# Nanobody mutations at a helical site on a Chloroflexota response regulator

A binder at this site must cover exposed leucine and alanine side chains on a helix while accommodating the arginines and acidic residues around them. The target is a putative two-component response regulator from Chloroflexota, and the binder is a nanobody.

Target sequence: MRVLLADDQPALRSAVRFLLEQEPDLSIVGEVGDVAGLMERVAALHPDLLLLDWELPGLNAVRSARHVINSLYAECPDLHIIVLSGRPEAGLLALAVGADSFVSKADPPERLLAALRRVKLKSR

Starting binder: QLQLVESGGGLVQAGGSLRLSCTASGSTVEMGWFRQGPGKEREFVAVITLRSGSTYYVDSVKGRFTISRDNAKNTLYLQMNSLKSEDTAVYYCAAVKDYEAPYPYWGKGTRVTVSS

This is the structural model for those sequences.
Amino acid sequence: MRVLLADDQPALRSAVRFLLEQEPDLSIVGEVGDVAGLMERVAALHPDLLLLDWELPGLNAVRSARHVINSLYAECPDLHIIVLSGRPEAGLLALAVGADSFVSKADPPERLLAALRRVKLKSR
Amino acid sequence: QLQLVESGGGLVQAGGSLRLSCTASGSTVEMGWFRQGPGKEREFVAVITLRSGSTYYVDSVKGRFTISRDNAKNTLYLQMNSLKSEDTAVYYCAAVKDYEAPYPYWGKGTRVTVSS
């Protein structure tokens, strides 16, 4: 399963990378730090999964997030999107704009691993 | 199969107040209000989390709208004060049942019309 990370905080990206590298059949194919670069990387890489930081620059408003997520699915219809956020209210917001699932940055790493495993089961 | 039933919509004068209610048929981890104005896409209004009771509002309603929940009645409320014509919309209750298999559930909506 080919994974793209979209987050603008290097320490968080390193922590997520370390966690994902322990999972069999996952490879991180790229990283991007803002919405402007995100569309280019998705078009170029066609990842299976996007880990999308809700706080990513350019993604701050609900209307902007809906537009970005719709554009991502138009480019990659089979893409899965897991949203990450430290804001407790972001779960319903992310799901309402079309993300497949949500994981809180405040939750234990096991929550993210569980979400990743659900996507792996769908993708064989 | 979570069911959400909204009530409390209606016609109100600008500057007036209205209280919306939403009763859920089962437990939830997060509930909120969205609205869809004429010719517009559905937009976020407010959310409350079950665990902490934390609330978050879109900027255009801060100070005017208050989201709250009665856990004993499994009911979500939206108190809307100082209403403006721009608040005219169908208001939808939304909820997430759990985060392990997240899926947004929607009510059928209740219409709010703010007249000048």

Numbering is sequential along each chain and follows no antibody scheme. Initially, the binder's framework and loops lie across target P88, E89, L92, L93, L95 and A96, while its third hypervariable loop (CDR3) reaches target F102, R111 and R118. Structures and outcomes alike are computed rather than measured, each effect coming from a comparison of predicted interfaces. Every candidate is made from, and compared with, the best design so far, called the working design.

## 1. A94Y/Y99L

Once A94Y/Y99L is in the sequence, affinity is predicted to be lower. In CDR3, binder A94 rests against target L92 and binder Y99 against target F102, but the candidate cannot be placed reliably. Either crowding at the first position or loss of the ring at the second could be responsible. The starting design is retained.

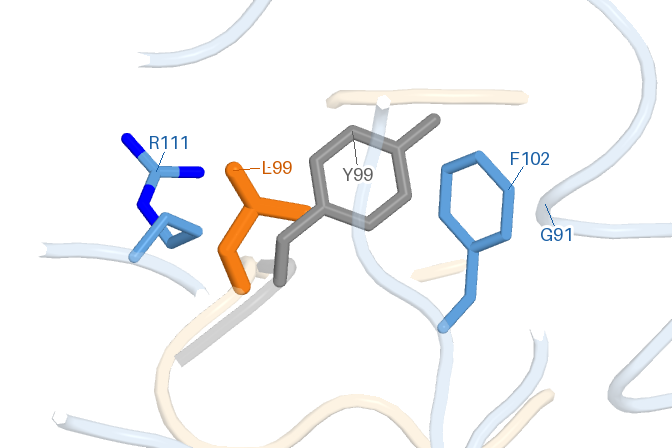
Y99L overlaid on the earlier pose near target G91, F102 and R111, with the old side chain gray, the new one orange and target residues blue. These views use one predicted model apiece and draw its polar contacts as dashes; the text follows the consensus of the predictions, so the two can differ.

## 2. P102G

P102G appears to improve predicted binding greatly. Both proline and glycine only graze the target from this CDR3 position. Nearby, binder Y99 gains packing on target G91, and binder E100 packs against target R118 while losing its salt bridge to target R111. Glycine may free the loop to settle more favorably. The candidate becomes the working design.

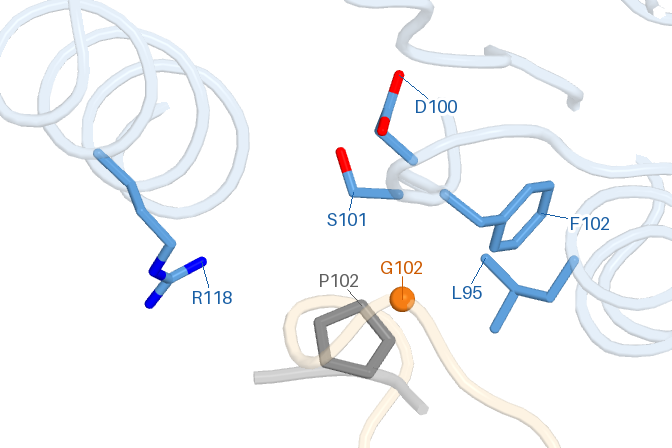
P102G with target L95, D100, S101, F102 and R118.

## 3. M31L

Under M31L, predicted affinity goes down sharply. Binder M31, at the end of CDR1, only brushes target L92, yet the candidate has no dependable binding geometry. Direct contacts do not explain this, although methionine may support the loops from within the fold. M31 stays.

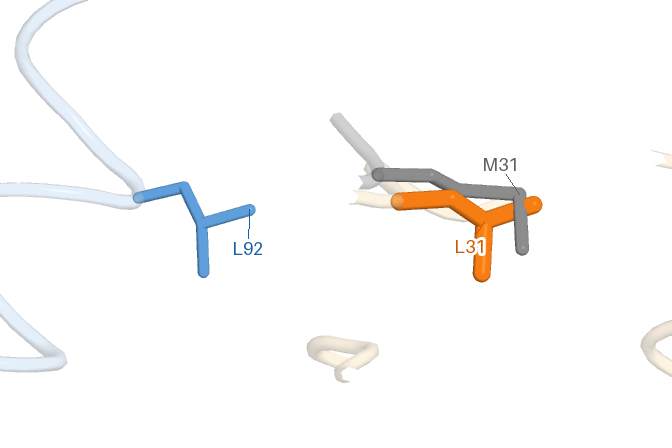
M31L overlaid on the earlier pose beside target L92.

## 4. E100D/G102D

The E100D/G102D candidate is expected to lose much of its affinity. Binder E100 engages target R118 through packing, a salt bridge and a backbone hydrogen bond, whereas the mutated complex is too uncertain to interpret. The shorter acid may reach less well, or aspartate at binder position 102 may constrain the loop and repel target D100. Neither mutation is kept.

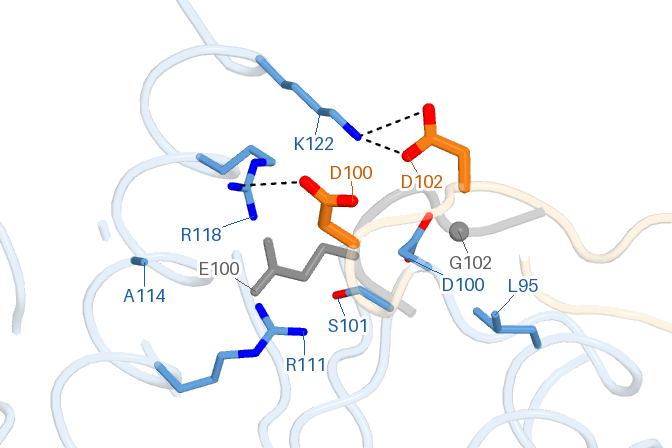
E100D/G102D with target L95, D100, S101, R111 and R118.

## 5. E30F/Y99W

For E30F/Y99W, the prediction is a large affinity loss. Binder E30, in CDR1, hydrogen-bonds to the backbone of target L92, while binder Y99 lies against target G91 and F102. No trustworthy pose remains. Phenylalanine cannot supply a side-chain hydrogen bond and tryptophan may be too bulky, but their effects are not separated here. Both are discarded.

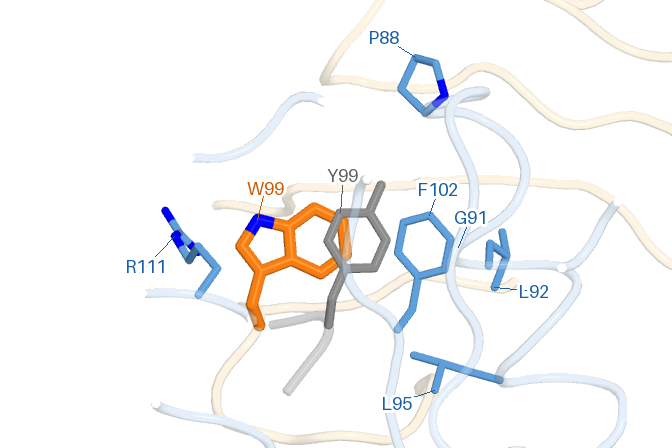
Y99W overlaid on the earlier pose near target G91, L92, L95 and F102.

## 6. A94V/P104A

The consequence of A94V/P104A is much weaker predicted binding. Binder A94 contacts target L92, and binder P104 covers target L95 and A96. The candidate's placement is unresolved. Valine could crowd the helix, or alanine could leave it less well covered. The working design stands.

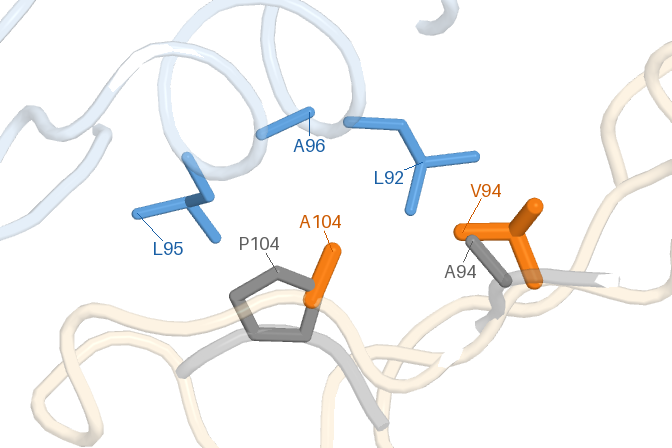
A94V/P104A with target L92, L95 and A96.

## 7. T55H

Once T55H is in the sequence, affinity is predicted to be higher. At this position on the flank of CDR2, both threonine and histidine make only marginal contact with target E89, so the contacts do not explain the gain. T55H is carried forward.

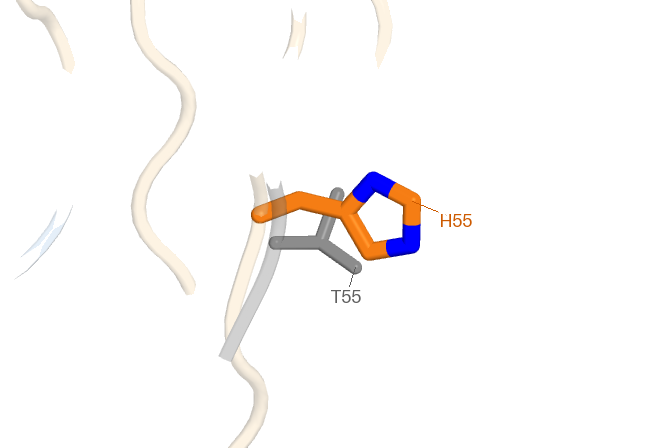
T55H, with no target residue close enough to be drawn.

## 8. V47T/P104F

V47T/P104F appears to improve modelled binding. At the start of CDR2, binder V47 touches target E89, L92 and L93, while threonine keeps only E89, a plausible neighbor for its hydroxyl. Binder F104 covers target L92, L95 and A96, as proline does, but offers a larger nonpolar surface.

Packing also shifts elsewhere: binder F34 gains target L93 and binder Y56 gains target E89, while binder E30, F44 and T49 lose target E89, V62 and P88, respectively. Binder E100 approaches the like-charged target D107. Both mutations join the working design, although this comparison credits neither alone.

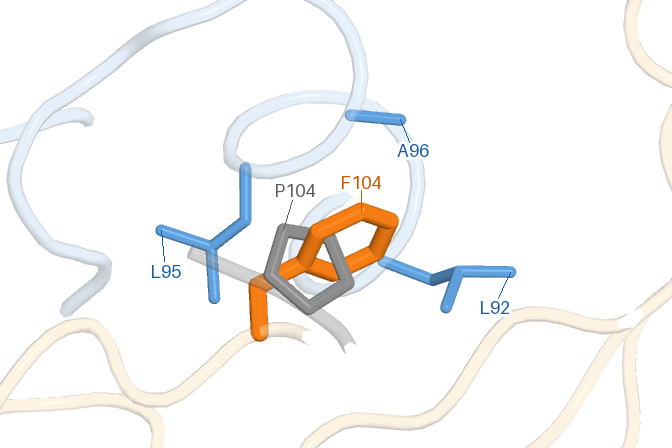
P104F with target L92, L95 and A96.

## 9. G102L

Under G102L, computed affinity falls steeply. Binder G102 skims target L95, D100 and S101, and leucine yields no credible complex. Together with the proline and aspartate results, this suggests that the loop needs glycine's small size or backbone freedom. G102 is retained.

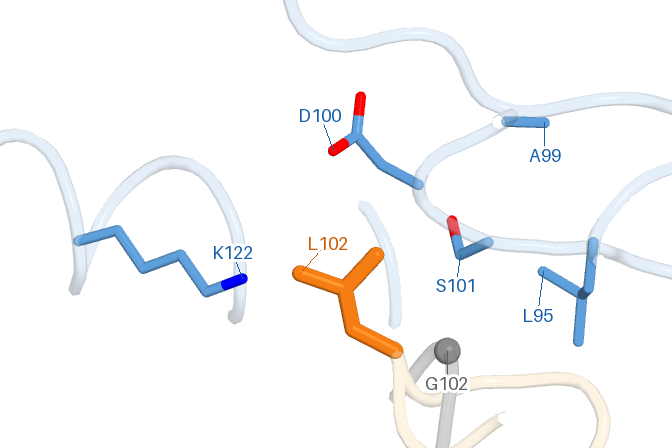
G102L overlaid on the earlier pose near target L95, A99, D100, S101 and K122.

## 10. E30I

The E30I candidate is expected to lose a great deal of affinity. Binder E30 both rests on target L92 and hydrogen-bonds to its backbone, whereas isoleucine leaves the pose uncertain. Nonpolar packing alone seems unable to replace the polar interaction, so E30 stays.

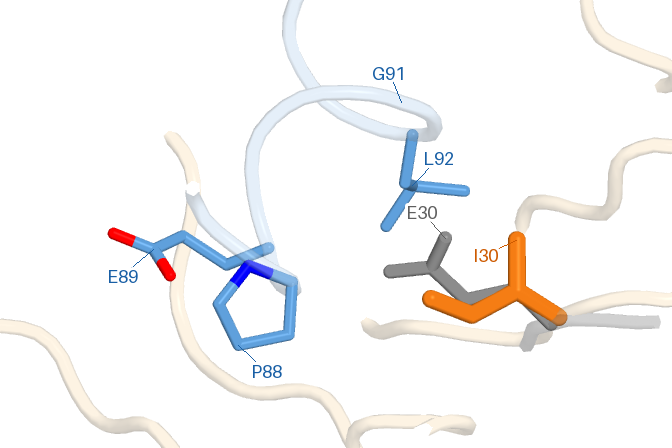
E30I overlaid on the earlier pose near target P88, E89, G91 and L92.

## 11. A95W

For A95W, the prediction is roughly equal affinity. Binder A95, at the base of CDR3, scarcely reaches target L92, and tryptophan makes no consistent target contact, probably because it points away. Binder F34 and A101 lose packing on target L93 and R118, respectively, at no evident cost. The mutation is not adopted.

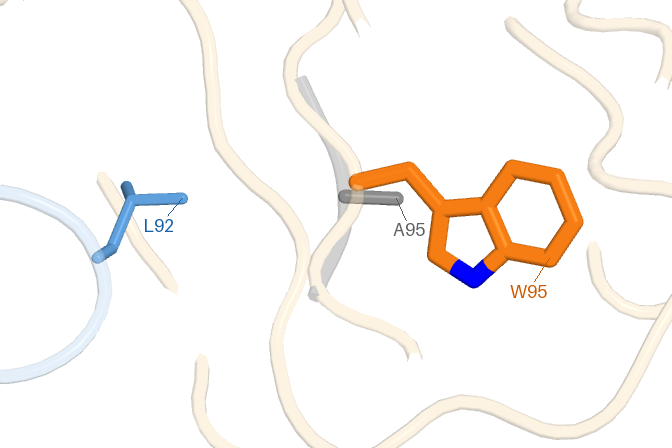
A95W beside target L92.

## 12. Y99Q

The consequence of Y99Q is far poorer predicted binding. Binder Y99 lies against target G91 and F102 and shares a backbone-to-backbone hydrogen bond with the latter. Glutamine could in principle keep that bond, yet gives no reliable pose, suggesting that the ring holds this segment in position. Y99 remains.

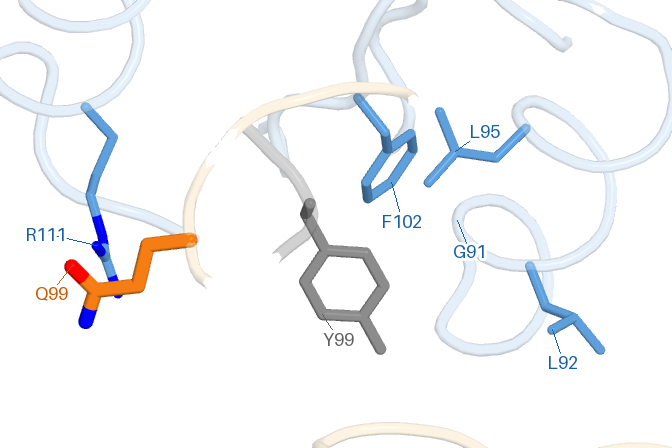
Y99Q overlaid on the earlier pose near target G91, L92, L95, F102 and R111.

## 13. V96Y

Once V96Y is in the sequence, affinity is predicted to be much lower. Binder V96, in CDR3, nestles against target L92 and L95, and the candidate cannot be positioned with confidence. Tyrosine is probably too large for this space and is not kept.

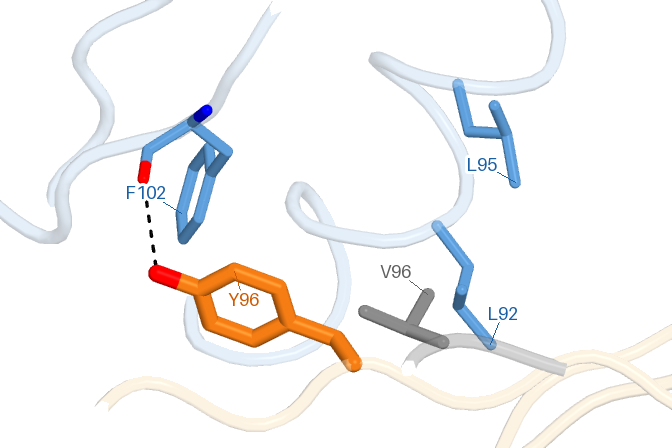
V96Y with target L92, L95 and F102.

## 14. F104S

F104S appears to impair modelled binding. Binder F104 spans target L92, L95 and A96, whereas serine merely grazes L92. Binder E30 and T49 gain packing around target P88 and E89, while binder Y56 and A101 lose theirs on target E89 and R118. Uncovering the hydrophobic patch is the likely cost, and F104 stays.

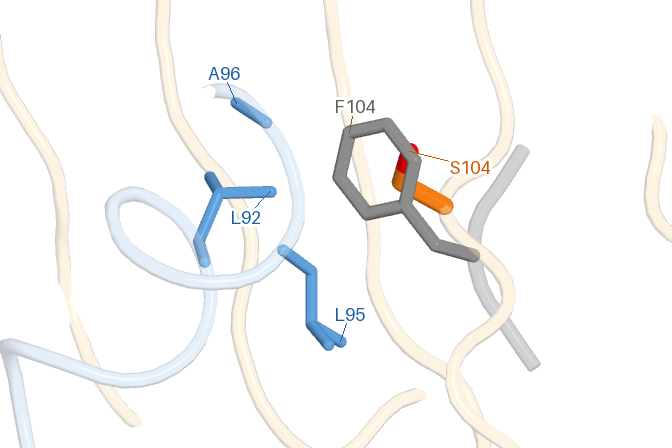
F104S with target L92, L95 and A96.

## 15. V96N

Under V96N, predicted affinity goes down sharply. Valine's packing against target L92 and L95 gives way to glancing contacts with these residues and target G91. Binder E100 gains a salt bridge to target R118 and moves away from target D107, but binder A101 loses its packing on R118. A polar amide seems poorly suited to the two leucines, despite the better charge pairing elsewhere. V96 is retained.

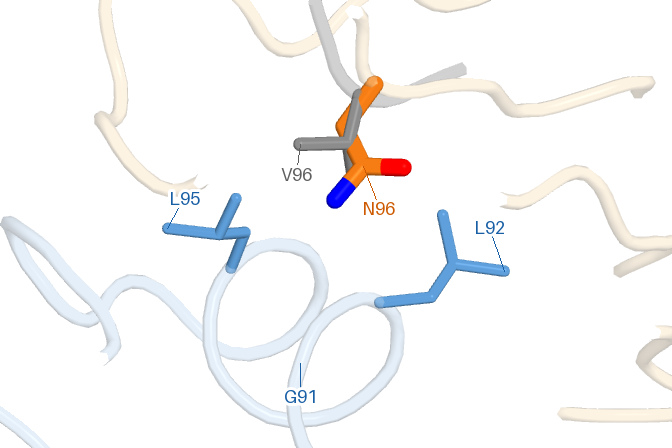
V96N with target G91, L92 and L95.

## 16. D98R

The D98R candidate is expected to bind far more weakly. Binder D98 hardly contacts target L95, yet arginine leaves no well-defined complex. The contacts offer no explanation, though the charge reversal could disturb CDR3 or bring repulsion from target R111. The mutation is discarded.

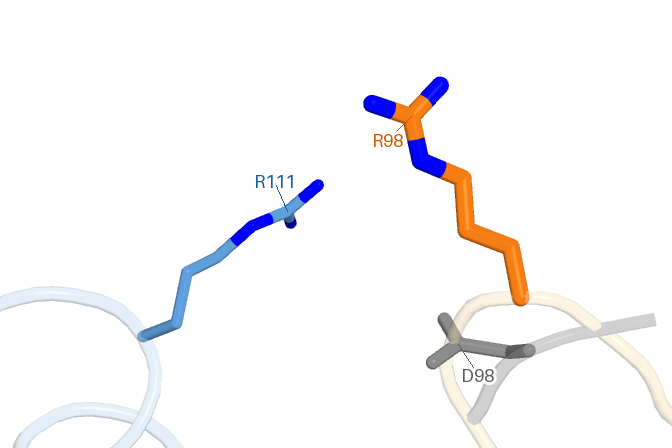
D98R overlaid on the earlier pose near target R111.

## 17. A101Y

For A101Y, the prediction is essentially unchanged affinity. Alanine and tyrosine at this CDR3 position both lean on target R118. There appears to be room for the ring but no benefit from it, so the working design keeps A101.

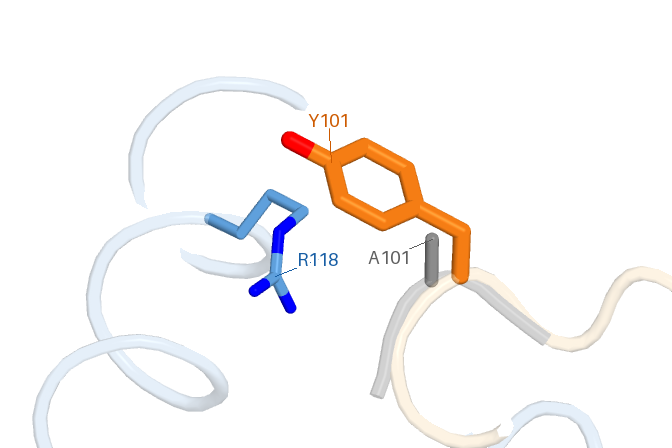
A101Y beside target R118.

## 18. E100D

The consequence of E100D alone is weaker predicted binding. In the working design, binder E100 forms a salt bridge with target R111, packs against target R111 and A115, and lies near target D107. Aspartate keeps the bridge and avoids the like charge but loses the packing. Glutamate's extra methylene therefore seems useful, and E100 stays.

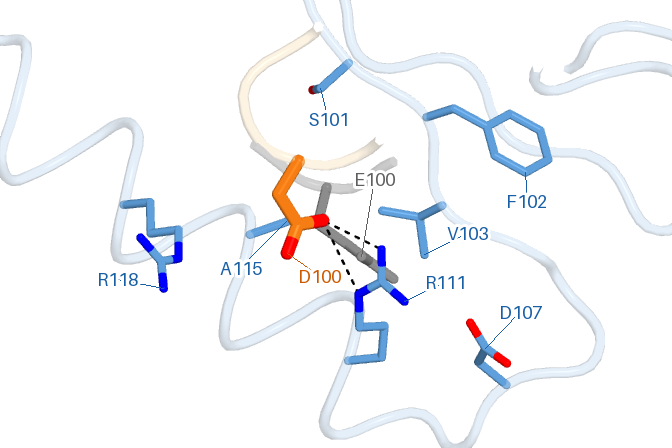
E100D with target F102, D107, R111, A115 and R118.

## 19. E30N/V96T

Once E30N/V96T is in the sequence, affinity is predicted to be far lower. Binder E30 and V96 both bear on target L92, and the candidate adopts no convincing pose. Asparagine may be too short for the hydrogen bond to the target backbone, or threonine may place a hydroxyl against target L92 and L95. The effects cannot be separated, and neither mutation is kept.

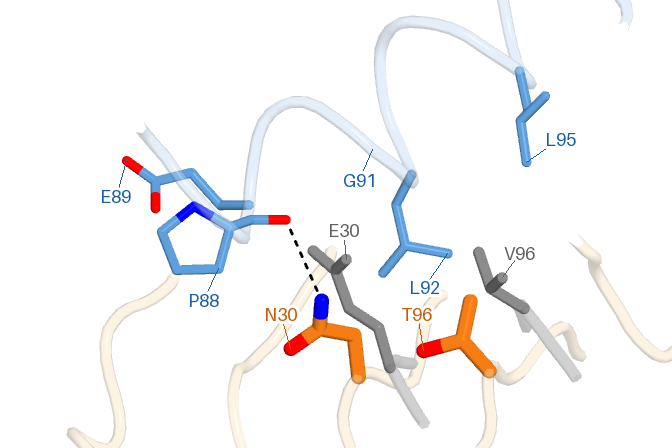
E30N/V96T overlaid on the earlier pose near target P88, E89, G91, L92 and L95.

## Final design and preferences of the site

The best design overall carries V47T/T55H/P102G/P104F. Its interface is modelled with confidence, and its predicted binding is far better than that of the start.

Final sequence: QLQLVESGGGLVQAGGSLRLSCTASGSTVEMGWFRQGPGKEREFVATITLRSGSHYYVDSVKGRFTISRDNAKNTLYLQMNSLKSEDTAVYYCAAVKDYEAGYFYWGKGTRVTVSS

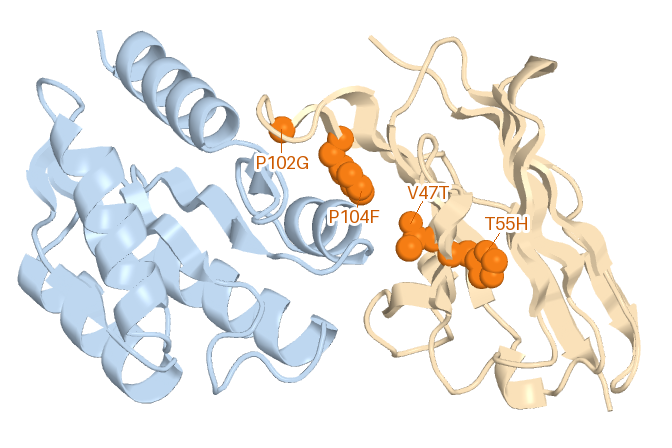
The whole final complex, with the target pale blue, the binder pale orange and side chains that differ from the start as orange spheres.

The predictions favor close nonpolar coverage of target L92, L93, L95 and A96, supplied by binder F34, F44, V96, F104 and W106. Binder position 96 suits a compact hydrophobic side chain, and position 104 a broad one. Around this patch, they favor binder E30 for its hydrogen bond to the target L92 backbone, tyrosine at binder position 99 against target G91 and F102, and the full length of binder E100 beside target R111. Binder E41 and R42 engage target R66, and binder T47 and Y56 meet target E89, although none of these is tested individually.

Away from the main contacts, the predictions favor M31, H55, D98 and especially G102 in the binder, while aromatic bulk at its positions 95 and 101 adds nothing. The binder changes they disfavor are a nonpolar residue at 30, a bulky or polar one at 96, replacement of tyrosine at 99, a shorter acid at 100, a side chain at 102 and a small polar residue at 104.